User: The target is a DUF6968 domain-containing protein from Nocardia: MTSIDLNDYGEFGDPIATRELISGETGGPVVVDIGAPRPHPAGWVCPYRITGIGSEPITRGVPGVDSMQALQDAVLIVGDVLASTGHPVTFHGGEPGLRRLSDR

The starting binder is a nanobody, numbered sequentially along its chain: EVQLVESGGGLVQPGGSLRLSCVGSGRFSIFFEMGWYRQAPGQEPEFLARIMGLTFIEYADSVKGRFTISRDLAKSTVYLQMDYLKPEDTAVYYCNAETFDGTEEAWGQGTQVTVSS

Computed backbone of the complex, before any changes:
């Protein structure tokens, strides 16, 4: 049907933004990274990466028509992705502080 | 678990319009991908339209210009506006969704659309 693979964004690279959280299950770190937006057949993609919940990172490229939209959408989406895992996390002893689209 | 419920199907005359809705529920409030497919008797399912992420929309060539997909993020709902309907659009229309982490996919039970005089 479609040949677009949003995870085909190459290397994640150095994150441009990071939030370190604490797992309520293990007490260990859960790290949310935003990677740099980059060109892609979908226009632009901005990858996110969540590490510390399972044995493998959760990652996906978030599409946008330009780098600004891809970045903005990745920041908005990653909160919902984290919540969808059902994994308890805290930020400095409180809520993760990441925006969620469902909160609007 | 993820549940999808379609509505808005029915009988309509050629040239008419219908708006289908698909409401998602369960532990996920927003899906990474939501879309629409249809299946006529004796045929394979046909992709119609989808939204990936927040802004990326694709349409099948067969419906481009006549069908419009949209979503209401607060209601976890995706819509399919169908205009200029033809008898060949008669089918069961299915909603499909994929979770943000790509681990689960869900389908609705379908809603019948019938276009006839």
């Amino acid at each position: 049907m479609t040949s677009i693979d949003l995870n085909d964004y190459g290397e994640f690279g150095d994150p441009i933004a990071t939030r370190e959280l604490i797992s309520g299950e293990t007490g260990g770190p859960v790290v949310v990274d935003i990677g740099a937006p980059r060109p892609h057949p979908a226009g632009w993609v901005c990858p996110y990466r969540i590490t510390g919940i399972g044995s493998e990172p959760i990652t996906r490229g978030v599409p946008g028509v330009d780098s600004m939209q891809a970045l903005q959408d990745a920041v908005l989406i990653v909160g919902d992705v984290l919540a969808s895992t059902g994994h308890p996390v805290t930020f400095h002893g409180g809520e993760p502080g990441l925006r969620r689209l469902s909160d609007r | 678990e993820v549940q999808l419920v379609e509505s808005g199907g029915g009988l309509v005359q050629p040239g008419g319009s219908l708006r289908l809705s698909c409401v998602g529920s369960g532990r996920f409030s927003i899906f990474f991908e939501m879309g629409w497919y249809r299946q006529a008797p004796g045929q394979e399912p046909e992709f119609l339209a989808r939204i990936m992420g927040l802004t990326f929309i694709e349409y099948a060539d067969s419906v481009k210009g006549r069908f419009t997909i949209s979503r209401d993020l607060a209601k976890s709902t995706v819509y399919l506006q169908m205009d200029y309907l033809k008898p060949e659009d008669t089918a069961v229309y299915y909603c499909n969704a994929e979770t943000f982490d790509g681990t689960e996919e869900a389908w609705g039970q379908g809603t019948q659309v019938t276009v006839s005089s």

Where does it sit?

Reply: It lies across the target's helical residues Q69 to S84, strand residues Y48, R60 and P63, and the N-terminal loop. All structures and binding changes here are computed, not measured in the lab. Each variant is compared with the template, the best design so far.

User: How would you describe the impact of R50Y/F100Y on binding?

Reply: Negative, most likely. In the template, CDR2's R50 grazes target T2, while CDR3's F100 rests on target I77, D80 and V81 and makes a backbone hydrogen bond to Y48. The variant cannot be placed reliably, so neither tyrosine can be singled out.

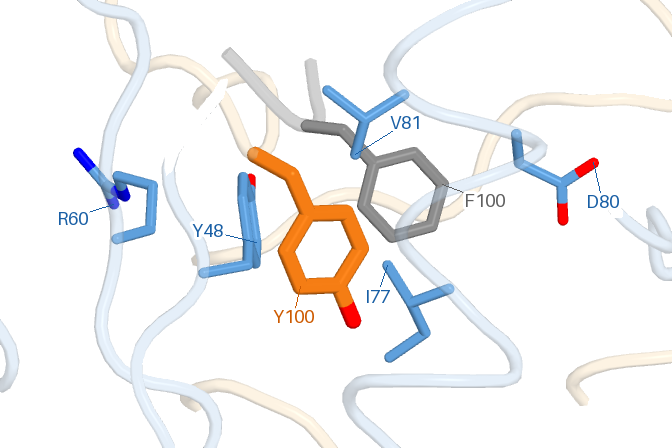
F100Y beside target Y48, I77, D80 and V81, with the old side chain gray, the new one orange and target residues blue, as in all close-ups. These views use one predicted model apiece and draw its polar contacts as dashes; the text follows the consensus of the predictions, so the two can differ.

User: Say we put R50S/T55I into the binder. Gain, loss, or no real change?

Reply: A predicted loss, with no dependable model of the complex. CDR2's T55 hydrogen-bonds to target Q69, which an isoleucine side chain cannot do, though shortening binder R50 may also matter.

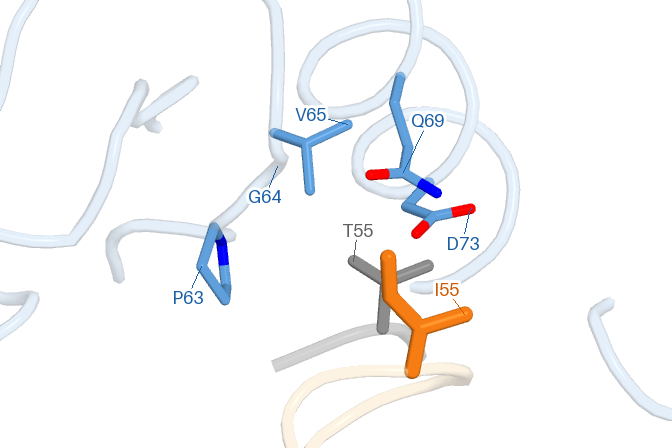
T55I with target V65, Q69 and D73.

User: For F28K/F100A, which way does binding move?

Reply: Neither way, by prediction, so the template stays. In CDR1, K28 only brushes target S84, where phenylalanine sat snugly. Binder A100 keeps just target V81, while binder F32 picks up target V62 and P63, and framework L73 reaches target L101. These additions may offset the lost contacts.

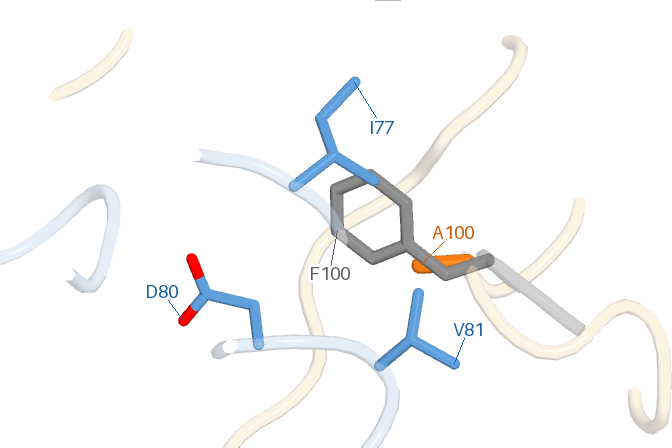
F100A with target I77, D80 and V81.

User: Does F32D/T55S improve the fit to the target?

Reply: No, predicted binding worsens, and the placement becomes uncertain. CDR1's F32 lies against target L6 and R60, and aspartate gives up that broad nonpolar surface. Serine keeps the hydroxyl of binder T55 but drops its methyl, so either change could contribute.

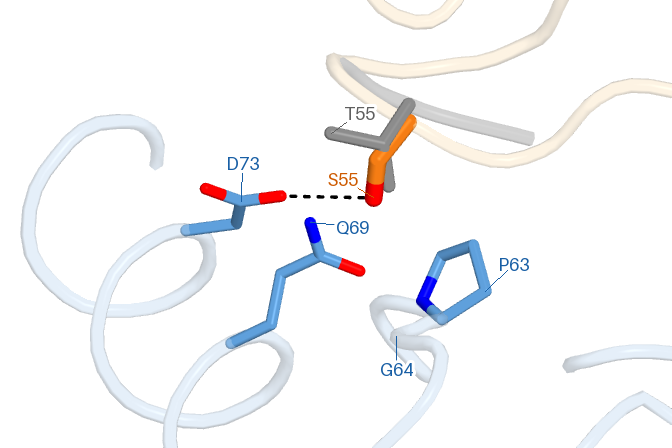
T55S with target P63, Q69 and D73.

User: Does L54E/E58V reduce binding?

Reply: Yes, in the prediction, which settles on no clear arrangement. CDR2's L54 nestles against target D73, I77 and L101, a plausibly poor spot for a negative charge. Binder E58 only skims target I4, but its share is unresolved.

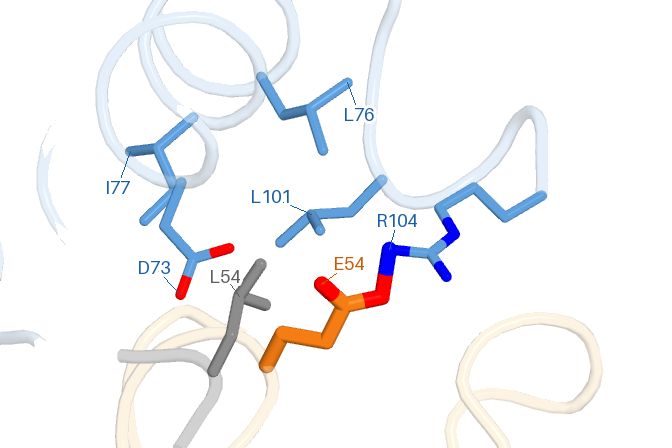
L54E with target D73, I77 and L101.

User: What is the impact of R50S/F100H?

Reply: Probably negative, with no trustworthy placement. Histidine offers a more polar ring to target I77 and V81. However, every variant so far that replaces binder R50 fares worse, so its faint contact may understate its role.

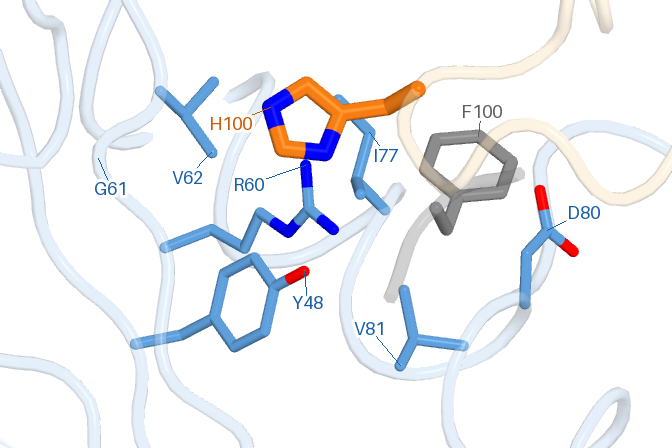
F100H with target Y48, I77, D80 and V81.

User: Suppose we make F32H/R50Y. Gain, loss, or no real change?

Reply: An expected loss, and the binding mode is unresolved. Histidine may suit target L6 less well than phenylalanine does, but binder R50 changes too, so the cause stays open.

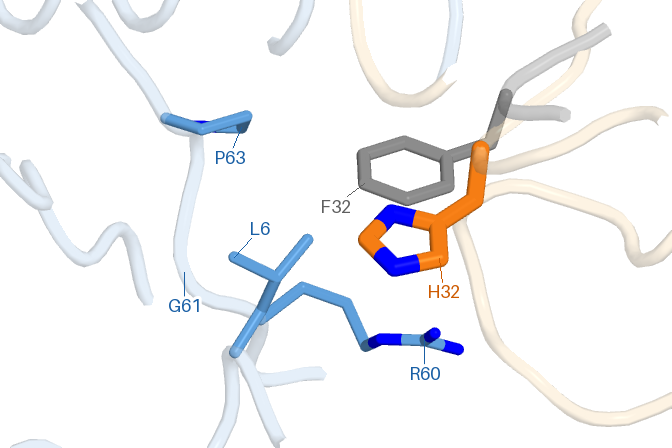
F32H with target L6, R60 and P63.

User: In which direction does F56W/F100A take binding?

Reply: Upward: predicted binding improves, and this becomes the template. CDR2's F56 touches target I4, A42 and P63; the larger tryptophan keeps these and extends over G43, G64 and V65. Glycines expose backbone that a flat ring can cover. Binder A100 again retains only target V81. Elsewhere, binder L54 reaches target L76, binder T55 hydrogen-bonds to target D73, and binder E58 meets target S3. Tryptophan is a plausible driver, though it is never tested alone.

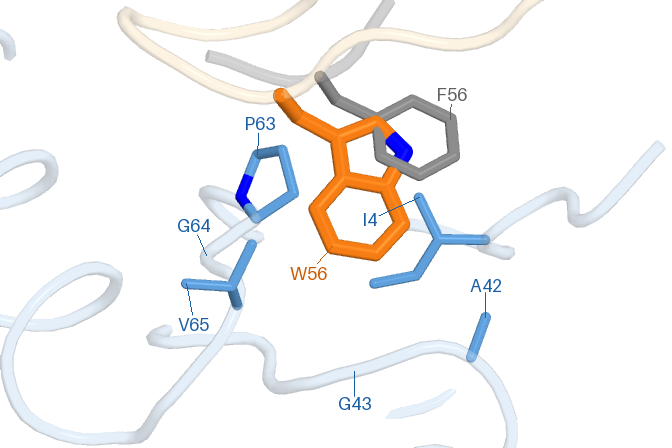
F56W with target I4, A42, G43, P63, G64 and V65.

User: Does S29Y/L54R improve complementarity?

Reply: No, predicted binding worsens sharply, leaving no credible placement. CDR1's S29 is barely in reach of target D80, R100 and S102, while binder L54 sits among target D73, L76, I77 and L101. Variants with either charge at 54 fare worse, suggesting a nonpolar preference, although the bulky tyrosine could also interfere.

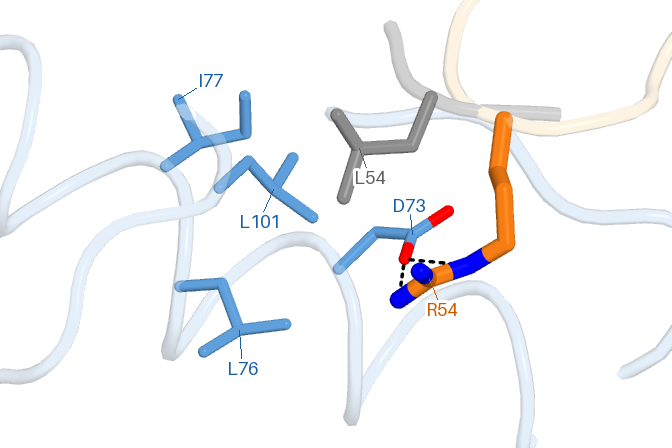
L54R with target D73, L76, I77 and L101.

User: Does F32L/G102L weaken binding?

Reply: Yes, it is predicted to. Binder L32 keeps target R60 and I77 but loses L6, while CDR3's L102 leans on R60, which glycine hardly reached. The binder shifts, adding contacts with target M1, T2 and T85, but its W56 leaves target G64 and V65 and its E58 leaves S3. Those losses may outweigh the additions.

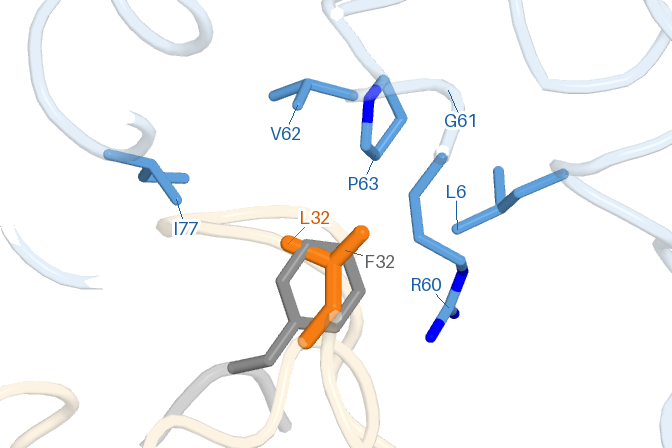
F32L with target L6, R60 and I77.

User: How would you describe the effect of E33D/M52L?

Reply: Positive, most likely, and both mutations join the template. CDR2's M52 only brushes target I4, L6 and P63, whereas leucine settles against L6, perhaps because its branched shape fits better. CDR1 position 33 has no persistent target contact before or after, so contacts cannot explain any part it plays.

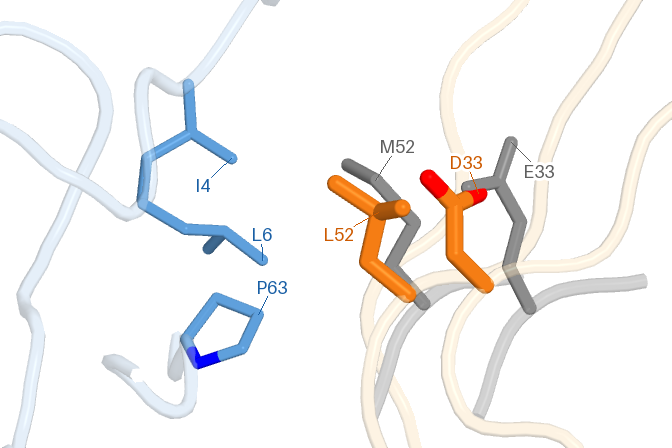
M52L and E33D with target I4, L6 and P63.

User: Say we introduce F32Y/L52F. Gain, loss, or no real change?

Reply: A computed loss. Binder Y32 keeps target I77, adds L101 and hydrogen-bonds to D80, while binder F52 spreads from target L6 to V62, P63 and I77. But the binder shifts, and its L54 comes away from target D73, L76 and I77. The added bulk seems to cost an established anchor.

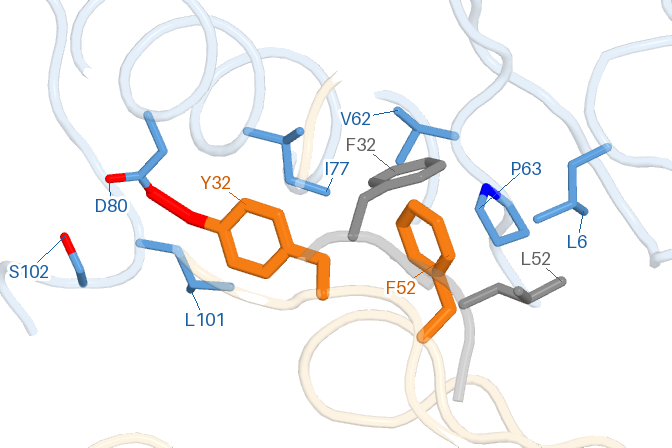
F32Y and L52F with target L6, V62, P63, I77, D80 and L101.

User: Which way does binding go with Y59D/G102H?

Reply: Upward, by prediction, making this the template. Where glycine scarcely met target R60, binder H102 lies against it and hydrogen-bonds to target Y48. Neighboring binder D101 gains a backbone hydrogen bond to target S84. Histidine supplies both a flat face and polar atoms, which may suit this site. CDR2 position 59 has no lasting target contact either way, but an indirect contribution remains possible.

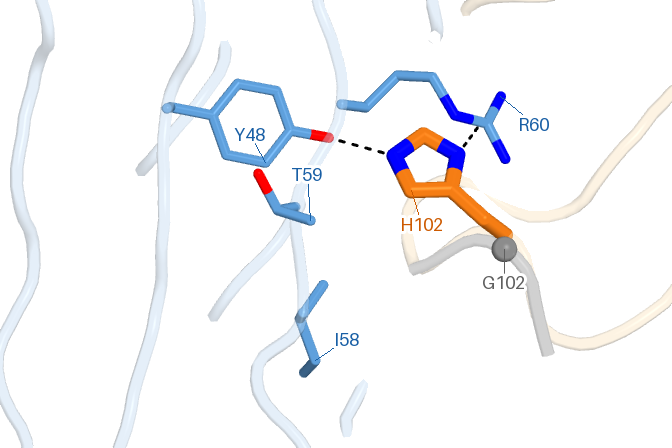
G102H with target Y48 and R60.

User: Does I30F/D101L make a better match to the target?

Reply: No, modelled binding is much worse. In CDR1, position 30 trades target S102 for D80 and L101. Binder L101 keeps target T85 and reaches I58, but loses S84 and the backbone hydrogen bond to it. Either rearrangement could be costly.

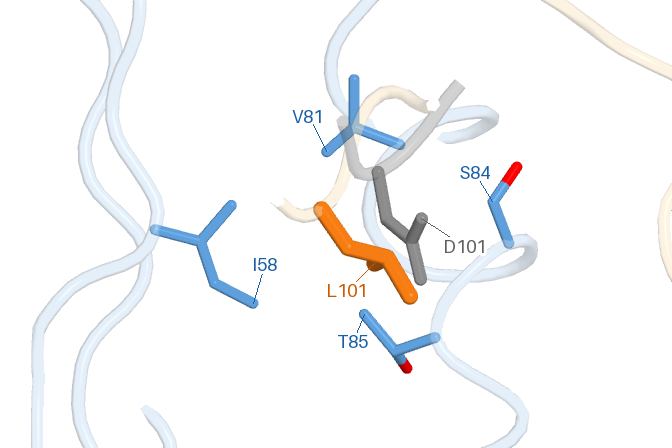
D101L with target I58, S84 and T85.

User: Does I30F/E98F reduce binding?

Reply: Yes, the predicted drop is large. Binder F30 makes the same trade, and CDR3's E98 gives up its salt bridge to target R60, with phenylalanine finding no stable partner. Hydrogen bonds from binder E58 to target S3 and binder D101 to target S84 also vanish, suggesting wider disruption.

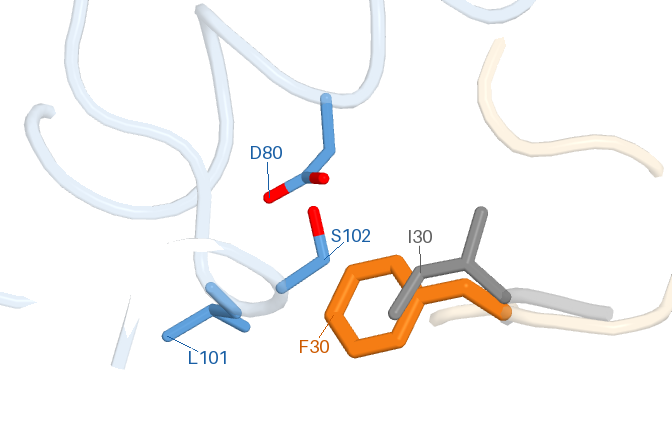
I30F with target D80, L101 and S102.

User: And what impact does I30F/T103S have?

Reply: Strongly negative, most likely, with no reliable placement. CDR3's T103 has no regular target contact, and serine is a modest change. Since every I30F variant falls steeply, the ring is the likeliest culprit, perhaps too bulky for where isoleucine meets target S102, though it is never tested alone.

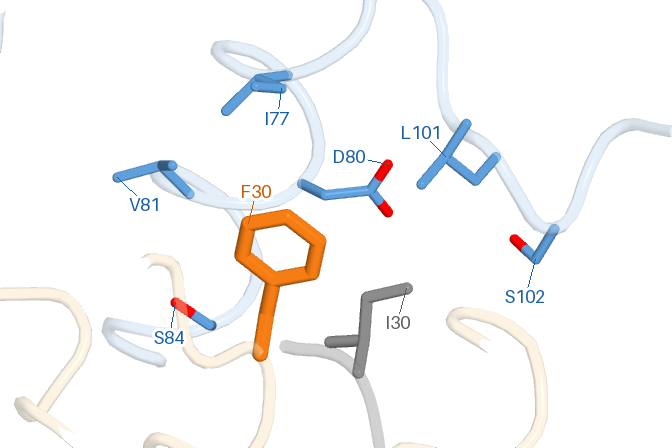
I30F with target D80, S84, L101 and S102.

User: Which design comes out best?

Reply: The one carrying E33D/M52L/F56W/Y59D/F100A/G102H, which has a confidently modelled interface and far better predicted binding than the start: EVQLVESGGGLVQPGGSLRLSCVGSGRFSIFFDMGWYRQAPGQEPEFLARILGLTWIEDADSVKGRFTISRDLAKSTVYLQMDYLKPEDTAVYYCNAETADHTEEAWGQGTQVTVSS

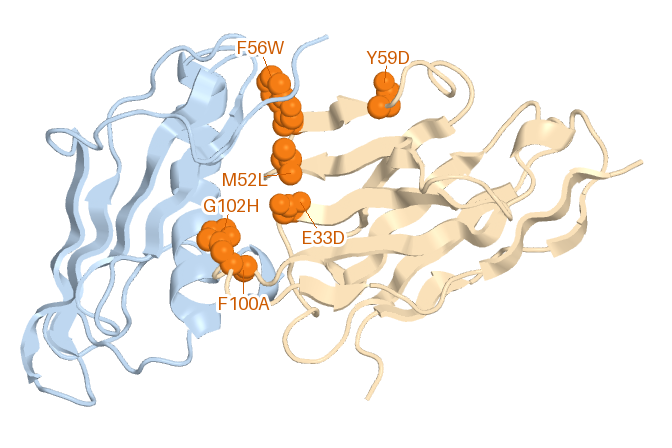
The whole final complex, with the target pale blue, the binder pale orange and side chains that differ from the start as orange spheres.

User: So what does this target want from a binder?

Reply: The predictions favor a nonpolar CDR2 core: tryptophan at 56 over target A42, G43 and P63 to V65, leucine at 54 against target L76, I77 and L101, and leucine at 52 on target L6. In CDR1 they favor isoleucine at 30 and phenylalanine at 32, against target S102 and I77 respectively.

Around that core they favor polar partners: binder T55 for target Q69 and D73, binder R50 and E58 for the backbone of target I4, binder E98 for target R60, binder D101 for target S84, and binder H102 for target Y48. Alanine suffices at binder position 100.

With the caveat that mutations come in pairs, the predictions argue against phenylalanine at 30, charge at 54, replacing R50 or F32, removing the acids at 98 and 101, and added bulk that pulls binder L54 or W56 off the target.